User: The target is the Spiroplasma UPF0122 protein HER12_01540: MNSLHLEKVEHYYSLFALYHPLLTDKQQKYFREYFLNNLSLQEIAKSLKVSRNAVSDSLQKTMKLLDEYEKKLHLYKKYQARKKIYDKHLDSQFVLKLQEIDKI

The starting nanobody, numbered sequentially, is: QVQLVETGGGLVQPGGSLRLSCTASGYILSTLSSNWVRQAPGKGLEWLSGILYQGDITYYVDSVKGRFTISRDNAKNTLYLQMNSLQPDDTAVYFCARRALLEDGSTKYYWGQGTQVTVSS

This is the structural model for those sequences.
Amino acid sequence: MNSLHLEKVEHYYSLFALYHPLLTDKQQKYFREYFLNNLSLQEIAKSLKVSRNAVSDSLQKTMKLLDEYEKKLHLYKKYQARKKIYDKHLDSQFVLKLQEIDKI
Amino acid sequence: QVQLVETGGGLVQPGGSLRLSCTASGYILSTLSSNWVRQAPGKGLEWLSGILYQGDITYYVDSVKGRFTISRDNAKNTLYLQMNSLQPDDTAVYFCARRALLEDGSTKYYWGQGTQVTVSS
């Protein structure tokens, strides 16, 4: 995996961590196999006994949905903004409490 | 300016264990994620495990679950990979990768130069 591929994987996995409850079980499974388990479209299709096109279509739809959710809700962008502040005040009990809330 | 250095690789017999470390040098960066990636001979890069600091979520590929454990030590700015029950097909160069959040709001990946792990009798 070169640096560009890792950036794409990290981008979508960061969004997936926030938004996966809005995806179907099938969408989540194909996503995990492709992005987490490093399987090719053909390997996933063979393993799960589905067509390569079905896997490809599901991944494309999932990535589009994740980007749309973030474009509308900005949960990851807001997390990054809070992190810049938190990391400057890690000895603060308020920051510790806010970080616990963000884990929900 | 920021460099990641992996240590702890080496030659080990099948069934053995190794603990890899990845230490950042330079000034401290706000970190969004830390990752271990390997490259076996003649193969592409394989992502193994990572920590998303958002929610302190750890991930593992299925092939290493139960055998490998990712962790970090905030005080030492160090990422670890404890590798147990090593087999010959774990032979690879192991890299760490860290995604930093910069002051201007952009992100950047930093990569180590890798450490060799060889599992052979």

Model: All structures and binding changes here are computed predictions, not laboratory measurements.

User: The first step pairs L32K in the binder's CDR1 with E103S in CDR3. L32 rests against target K83, while E103 forms a backbone hydrogen bond to target K84 and a salt bridge with K88. Might this variant be expected to bind more poorly?

Model: Yes, far poorer binding is expected, so the starting design stays. No reliable pose emerges. Adding positive charge and removing negative charge near target lysines may hurt, but neither replacement is isolated.

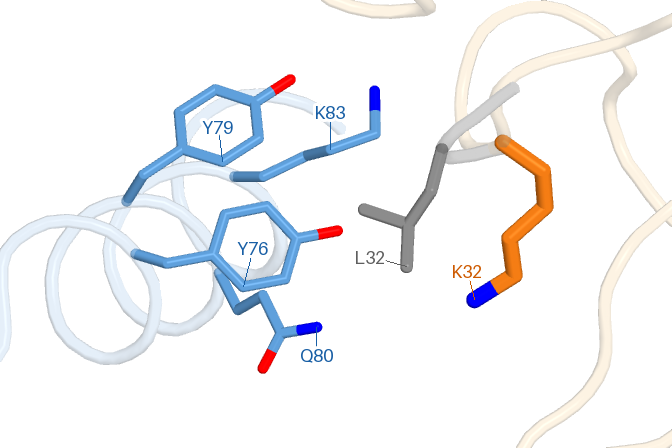
L32K overlaid on the earlier pose near target Y76, Y79, Q80 and K83, with the old side chain gray, the new orange and the target blue. Each close-up shows one of several predicted models, with close polar atoms joined by dashes; the discussion ignores those that don't recur across predictions.

User: Binder S30, in CDR1, hydrogen-bonds to target D87. Is S30Q expected to keep, gain or lose binding?

Model: It is likely to lose a great deal. The binder cannot be placed confidently; perhaps glutamine is too long to reproduce serine's bond.

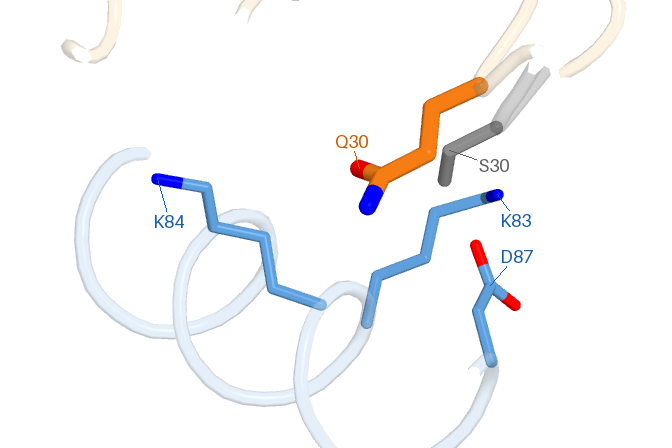
S30Q near target K83, K84 and D87.

User: Binder D56, in CDR2, has no stable target contact, and G105, in CDR3, grazes target K84. Does D56N with G105L give a tighter or looser binder?

Model: Much looser, by prediction, with no trustworthy pose. The sparse original contacts do not explain this.

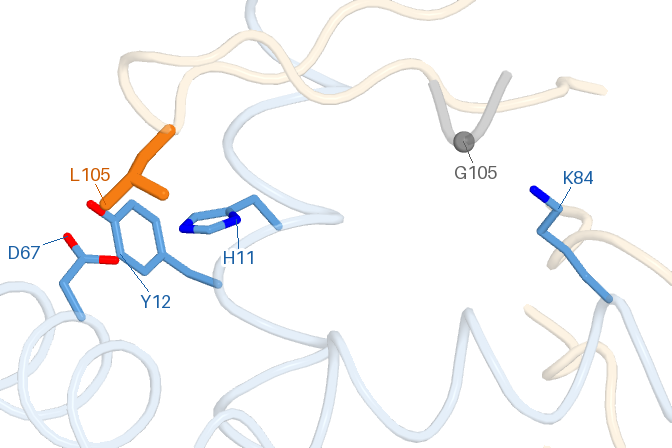
G105L overlaid on the earlier pose, with target H11, Y12, D67 and K84.

User: In CDR2, binder Y53 brushes target Y79 and K83, and Y59 lies against target Y13 and L36. Is the Y53D, Y59R variant worse at binding?

Model: No, it is predicted to be better, and both replacements carry forward. D53 hydrogen-bonds to target Y79 and packs against K83, forming a salt bridge, while R59 retains tyrosine's partners. The new charge pair is a plausible cause, though the credit cannot be divided.

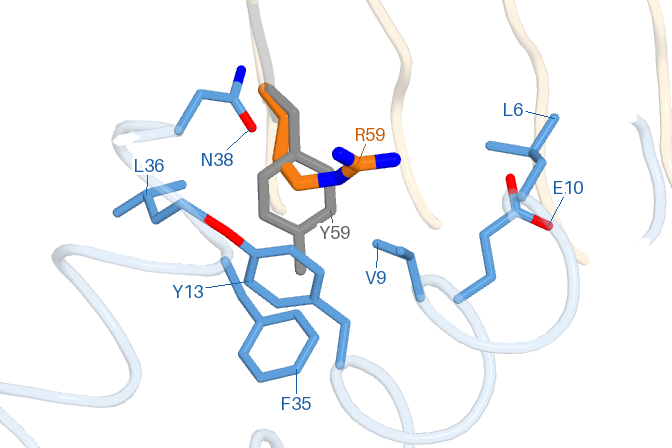
Y59R near target Y13, F35 and L36, with the old binder overlaid on the new pose.

User: Binder S33, in CDR1, hydrogen-bonds to target E10. Might S33E bind more poorly than the best design so far?

Model: Yes, much poorer binding is expected. E33 presses against target E10 and Y13, and binder L52 loses contact with E10. Repulsion between the glutamates probably outweighs a new backbone bond from binder I57 to target Y13.

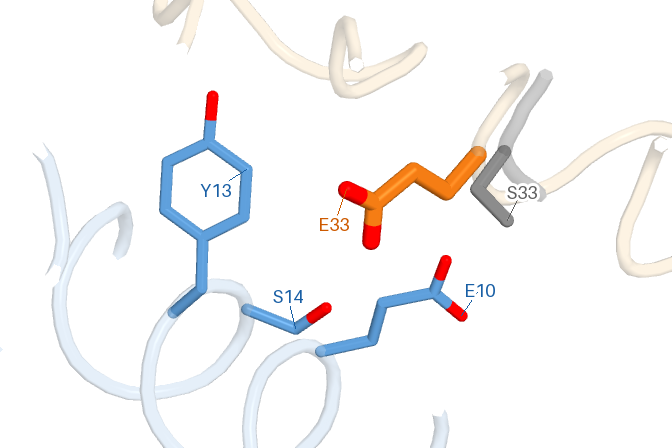
S33E near target E10, Y13 and S14.

User: S33H replaces that same serine, alongside T31E, where the binder's CDR1 backbone bonds to target K83. Should this pair keep, gain or lose binding?

Model: It is likely to lose binding. E31 keeps the backbone bond, while H33 touches target E10 but hydrogen-bonds to S14 instead. Binder L52 and Q54 lose contacts, suggesting that the larger ring disturbs CDR2, although T31E may contribute.

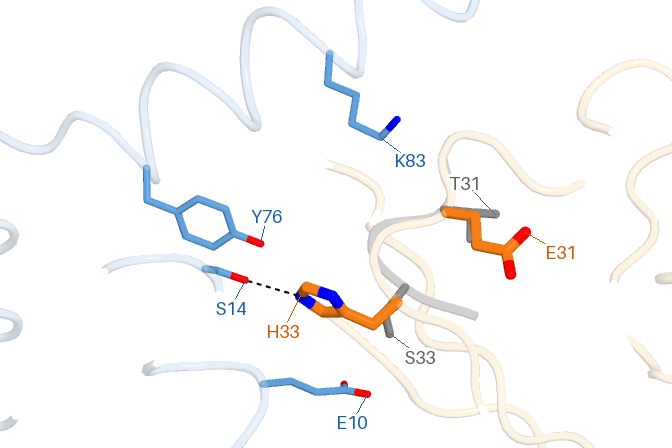
S33H and T31E with target E10, S14, Y76 and K83.

User: Binder Q54, in CDR2, sits against target A17, L18, Y76 and Y79, with a backbone bond to Y79. Is the Q54I variant tighter or looser?

Model: Tighter, as modelled, and it becomes the best design so far. I54 keeps those contacts and adds target S14, while binder R99 gains packing against target E7. This largely nonpolar pocket probably suits a branched hydrocarbon better than an amide.

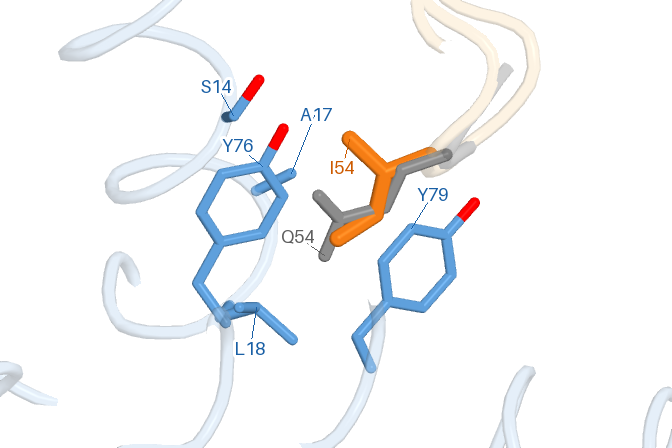
Q54I among target S14, A17, L18, Y76 and Y79.

User: Binder L52, in CDR2, contacts target E10 and Y13. R99, in CDR3, lies against target E7 and forms salt bridges with E7 and E10. Is L52Y with R99D worse at binding?

Model: Yes, it is predicted to be worse, despite some new contacts elsewhere. Y52 keeps leucine's partners, but D99 puts negative charge beside target E10, and binder T31 loses its backbone bond. The charge reversal is the likelier cause, though it is not tested alone.

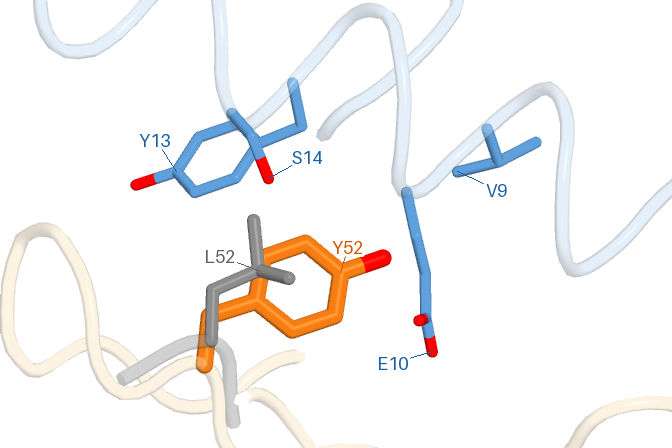
L52Y near target V9, E10, Y13 and S14.

User: Binder S106, in CDR3, makes no lasting target contact. Might S106T bind more poorly?

Model: No, binding should be similar, and the replacement is not kept. Threonine also stays clear of the target, which probably explains the indifference.

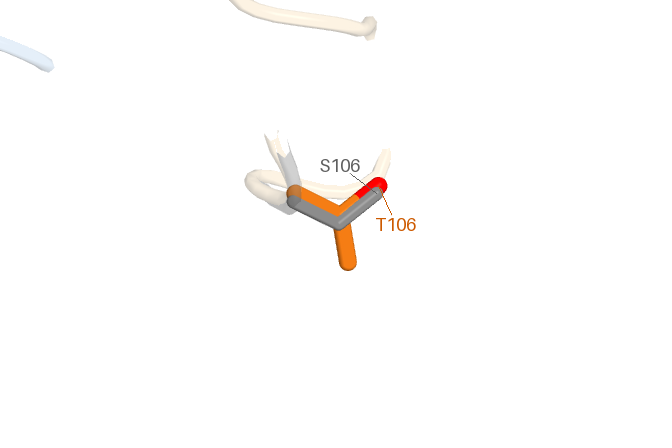
S106T, with no target residue close enough to draw.

User: R99H replaces the binder arginine that bridges target E7 and E10. Is it expected to keep, gain or lose binding?

Model: It is likely to keep it, so R99 stays. H99 hydrogen-bonds to target E10, and binder L29 picks up target K84 and K88. These gains may offset the lost salt bridges.

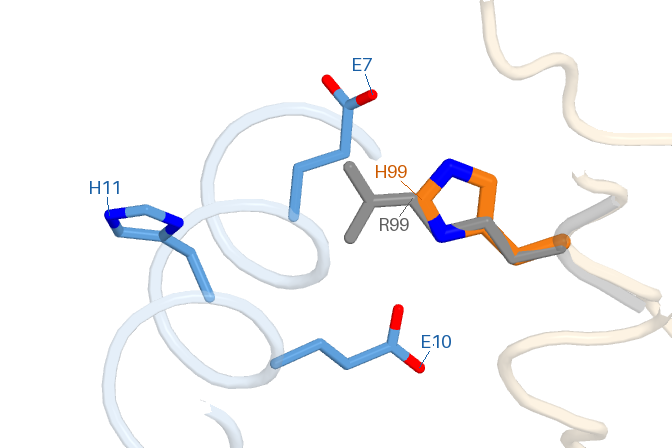
R99H near target E7, E10 and H11.

User: Binder S30 touches target K83 and bonds to D87, while binder L32 lies against target Q80 and K83. Does S30A with L32S make binding tighter or looser?

Model: Far looser, in the prediction. A30 only skims target Y79 and Q99, S32 has no stable partner, and contacts rearrange elsewhere. Together the replacements seem to remove an anchor, letting the binder shift.

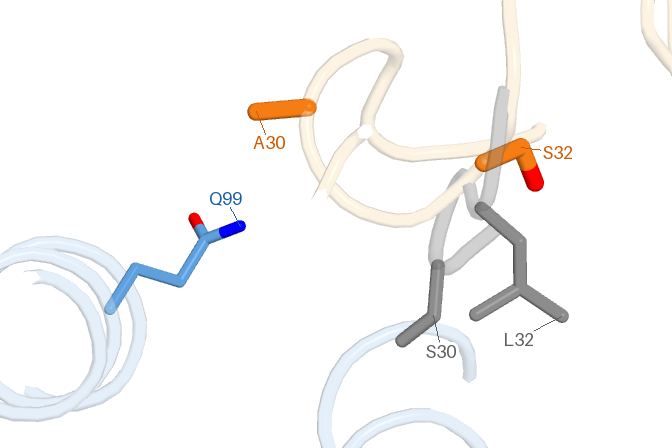
S30A and L32S with target Q99, the old binder overlaid on the new pose.

User: Binder N35, in CDR1, hydrogen-bonds to target E10. Is N35D worse at binding than the best design so far?

Model: Yes, it is computed to be worse. D35 disengages, and binder L45, I54 and Y109 lose contacts too. Aspartate lacks the amide's hydrogen-bond donor and probably repels target E10.

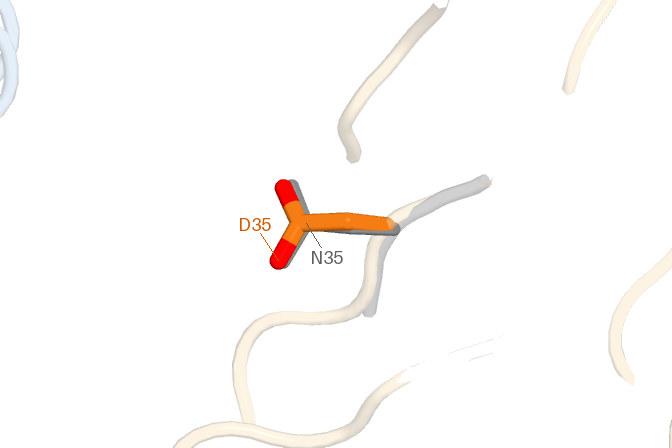
N35D, with the old binder overlaid on the new pose and no target residue close enough to draw.

User: Binder T31 bonds through its backbone to target K83, and R99 pairs with target E7 and E10. Might T31D with R99Y bind more poorly?

Model: Yes, poorer binding is expected. D31 keeps the backbone bond, while Y99 merely rests against target E7. Unlike histidine, tyrosine makes no substitute bond to E10, which may matter, though T31D could share the blame.

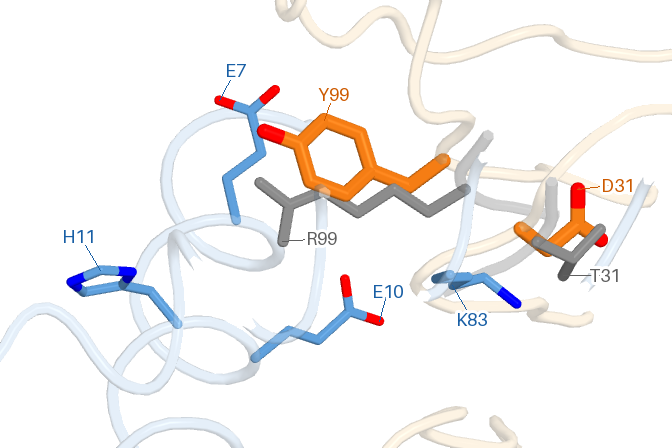
R99Y and T31D with target E7, E10, H11 and K83.

User: L32V shortens the binder side chain lying against target Q80 and K83. Should it keep, gain or lose binding?

Model: A large loss is likely, and no dependable pose emerges. Valine is also hydrophobic, so leucine's reach and shape seem to matter, consistent with the earlier pairs containing L32K and L32S.

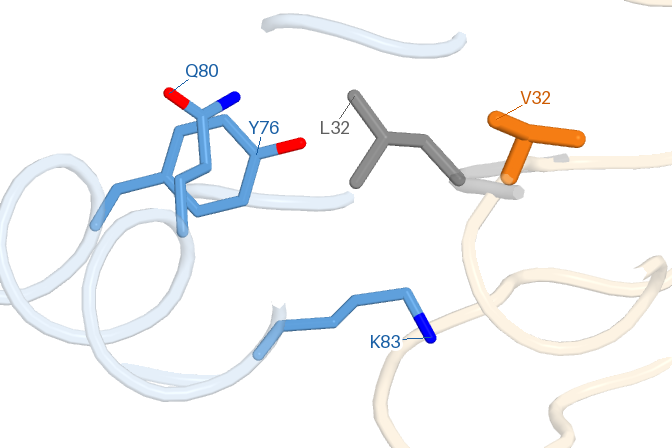
L32V overlaid on the earlier pose near target Y76, Q80 and K83.

User: Binder I54 nestles among target S14, A17, L18, Y76 and Y79, its backbone bonded to Y79. Is the I54S variant tighter or looser?

Model: Looser, as modelled. S54 retains only the packing against target Y79. Serine is probably too small and polar to fill the pocket.

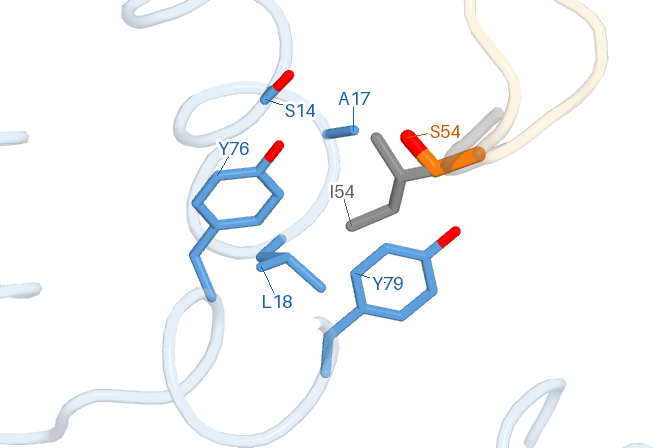
I54S among target S14, A17, L18, Y76 and Y79.

User: Binder S30 contacts target K83 and D87, while D53 bonds to target Y79 and pairs with K83. Is S30W with D53I worse at binding?

Model: Yes, it is predicted to be worse. W30 spreads across target K83, K84, D87 and K88 and bonds to K84's backbone, but I53 hardly reaches aspartate's partners. Binder I54 loses its backbone bond and E103 its salt bridge. The lost polar interactions may outweigh the added packing.

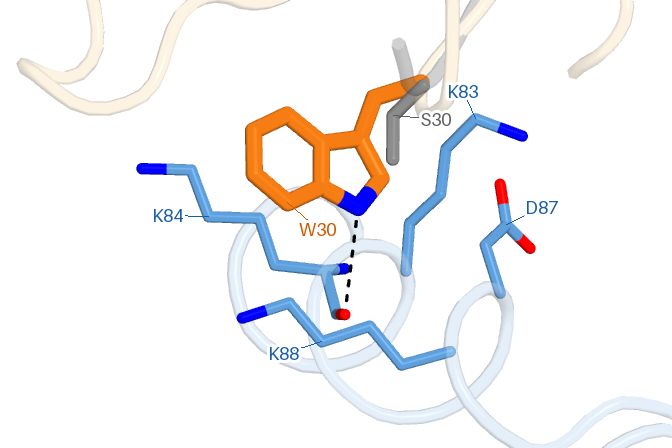
S30W near target K83, K84, D87 and K88.

User: I54Q restores glutamine in the pocket that binder I54 fills, and L102D alters a CDR3 residue grazing target K84. Might this pair bind more poorly?

Model: Yes, far poorer binding is expected. Q54 bonds to the backbone of target S14 but loses A17, and binder R99 loses its packing against target E7. Giving up isoleucine probably explains some of this. D102 still only grazes target K84, so the contacts leave its role unclear.

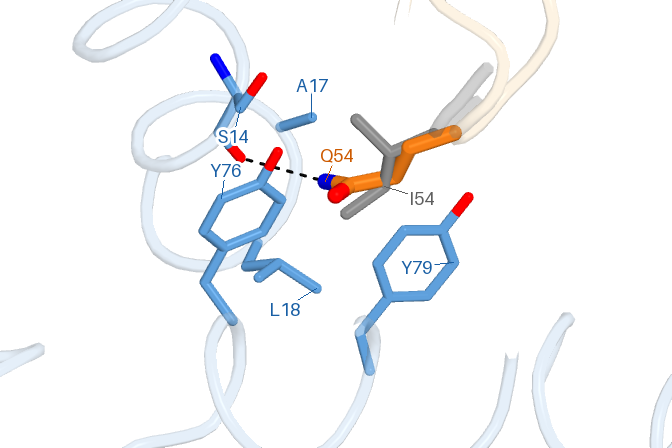
I54Q among target S14, A17, L18, Y76 and Y79.

User: Binder Y109, in CDR3, lies against target L6 and E10 and hydrogen-bonds to E10. Is Y109W expected to keep, gain or lose binding?

Model: It is likely to keep it, and Y109 stays. W109 covers target L6, E7 and E10 and bonds to E7 instead, apparently an even trade.

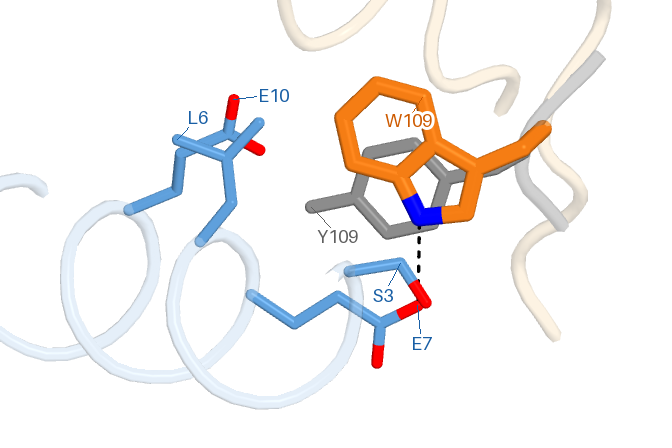
Y109W near target S3, L6, E7 and E10.

User: Which design is best overall?

Model: The one carrying Y53D, Q54I and Y59R: QVQLVETGGGLVQPGGSLRLSCTASGYILSTLSSNWVRQAPGKGLEWLSGILDIGDITRYVDSVKGRFTISRDNAKNTLYLQMNSLQPDDTAVYFCARRALLEDGSTKYYWGQGTQVTVSS

It is predicted to bind far better than the start, with moderate confidence in the modelled interface.

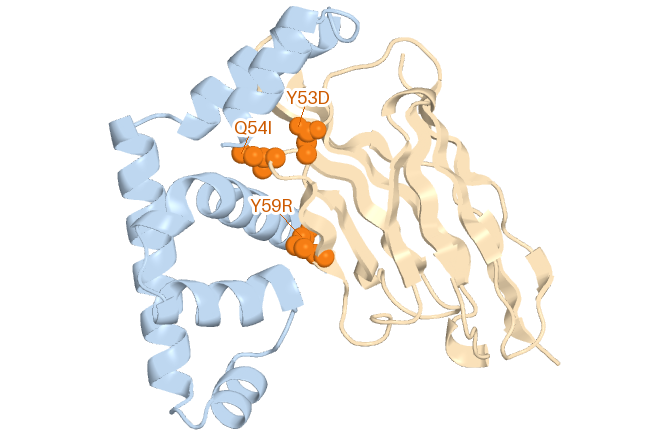
The final complex, with the target pale blue, the binder pale orange and the side chains changed by Y53D, Q54I and Y59R as orange spheres.

User: What does this target want from a binder?

Model: In CDR2, the predictions favor a sizeable hydrophobic residue, I54, in the pocket around target A17, L18, Y76 and Y79. They also favor acidic D53 beside target K83 together with R59 against target L36, a gain seen only as a pair. In CDR1, they favor small, polar S30 facing target D87 and the full reach of L32 against target Q80 and K83.

Around target E7 and E10, they favor hydrogen-bond donors on the binder: S33, N35, arginine or histidine at 99, and tyrosine or tryptophan at 109. Binder L45 and W47 also hold the target's N-terminal end, and L101 and E103 meet the helix around target K84, though none is tested alone.

The predictions argue against acidic residues near target E10, enlarging binder S30 or S33, and shrinking binder L32 or I54.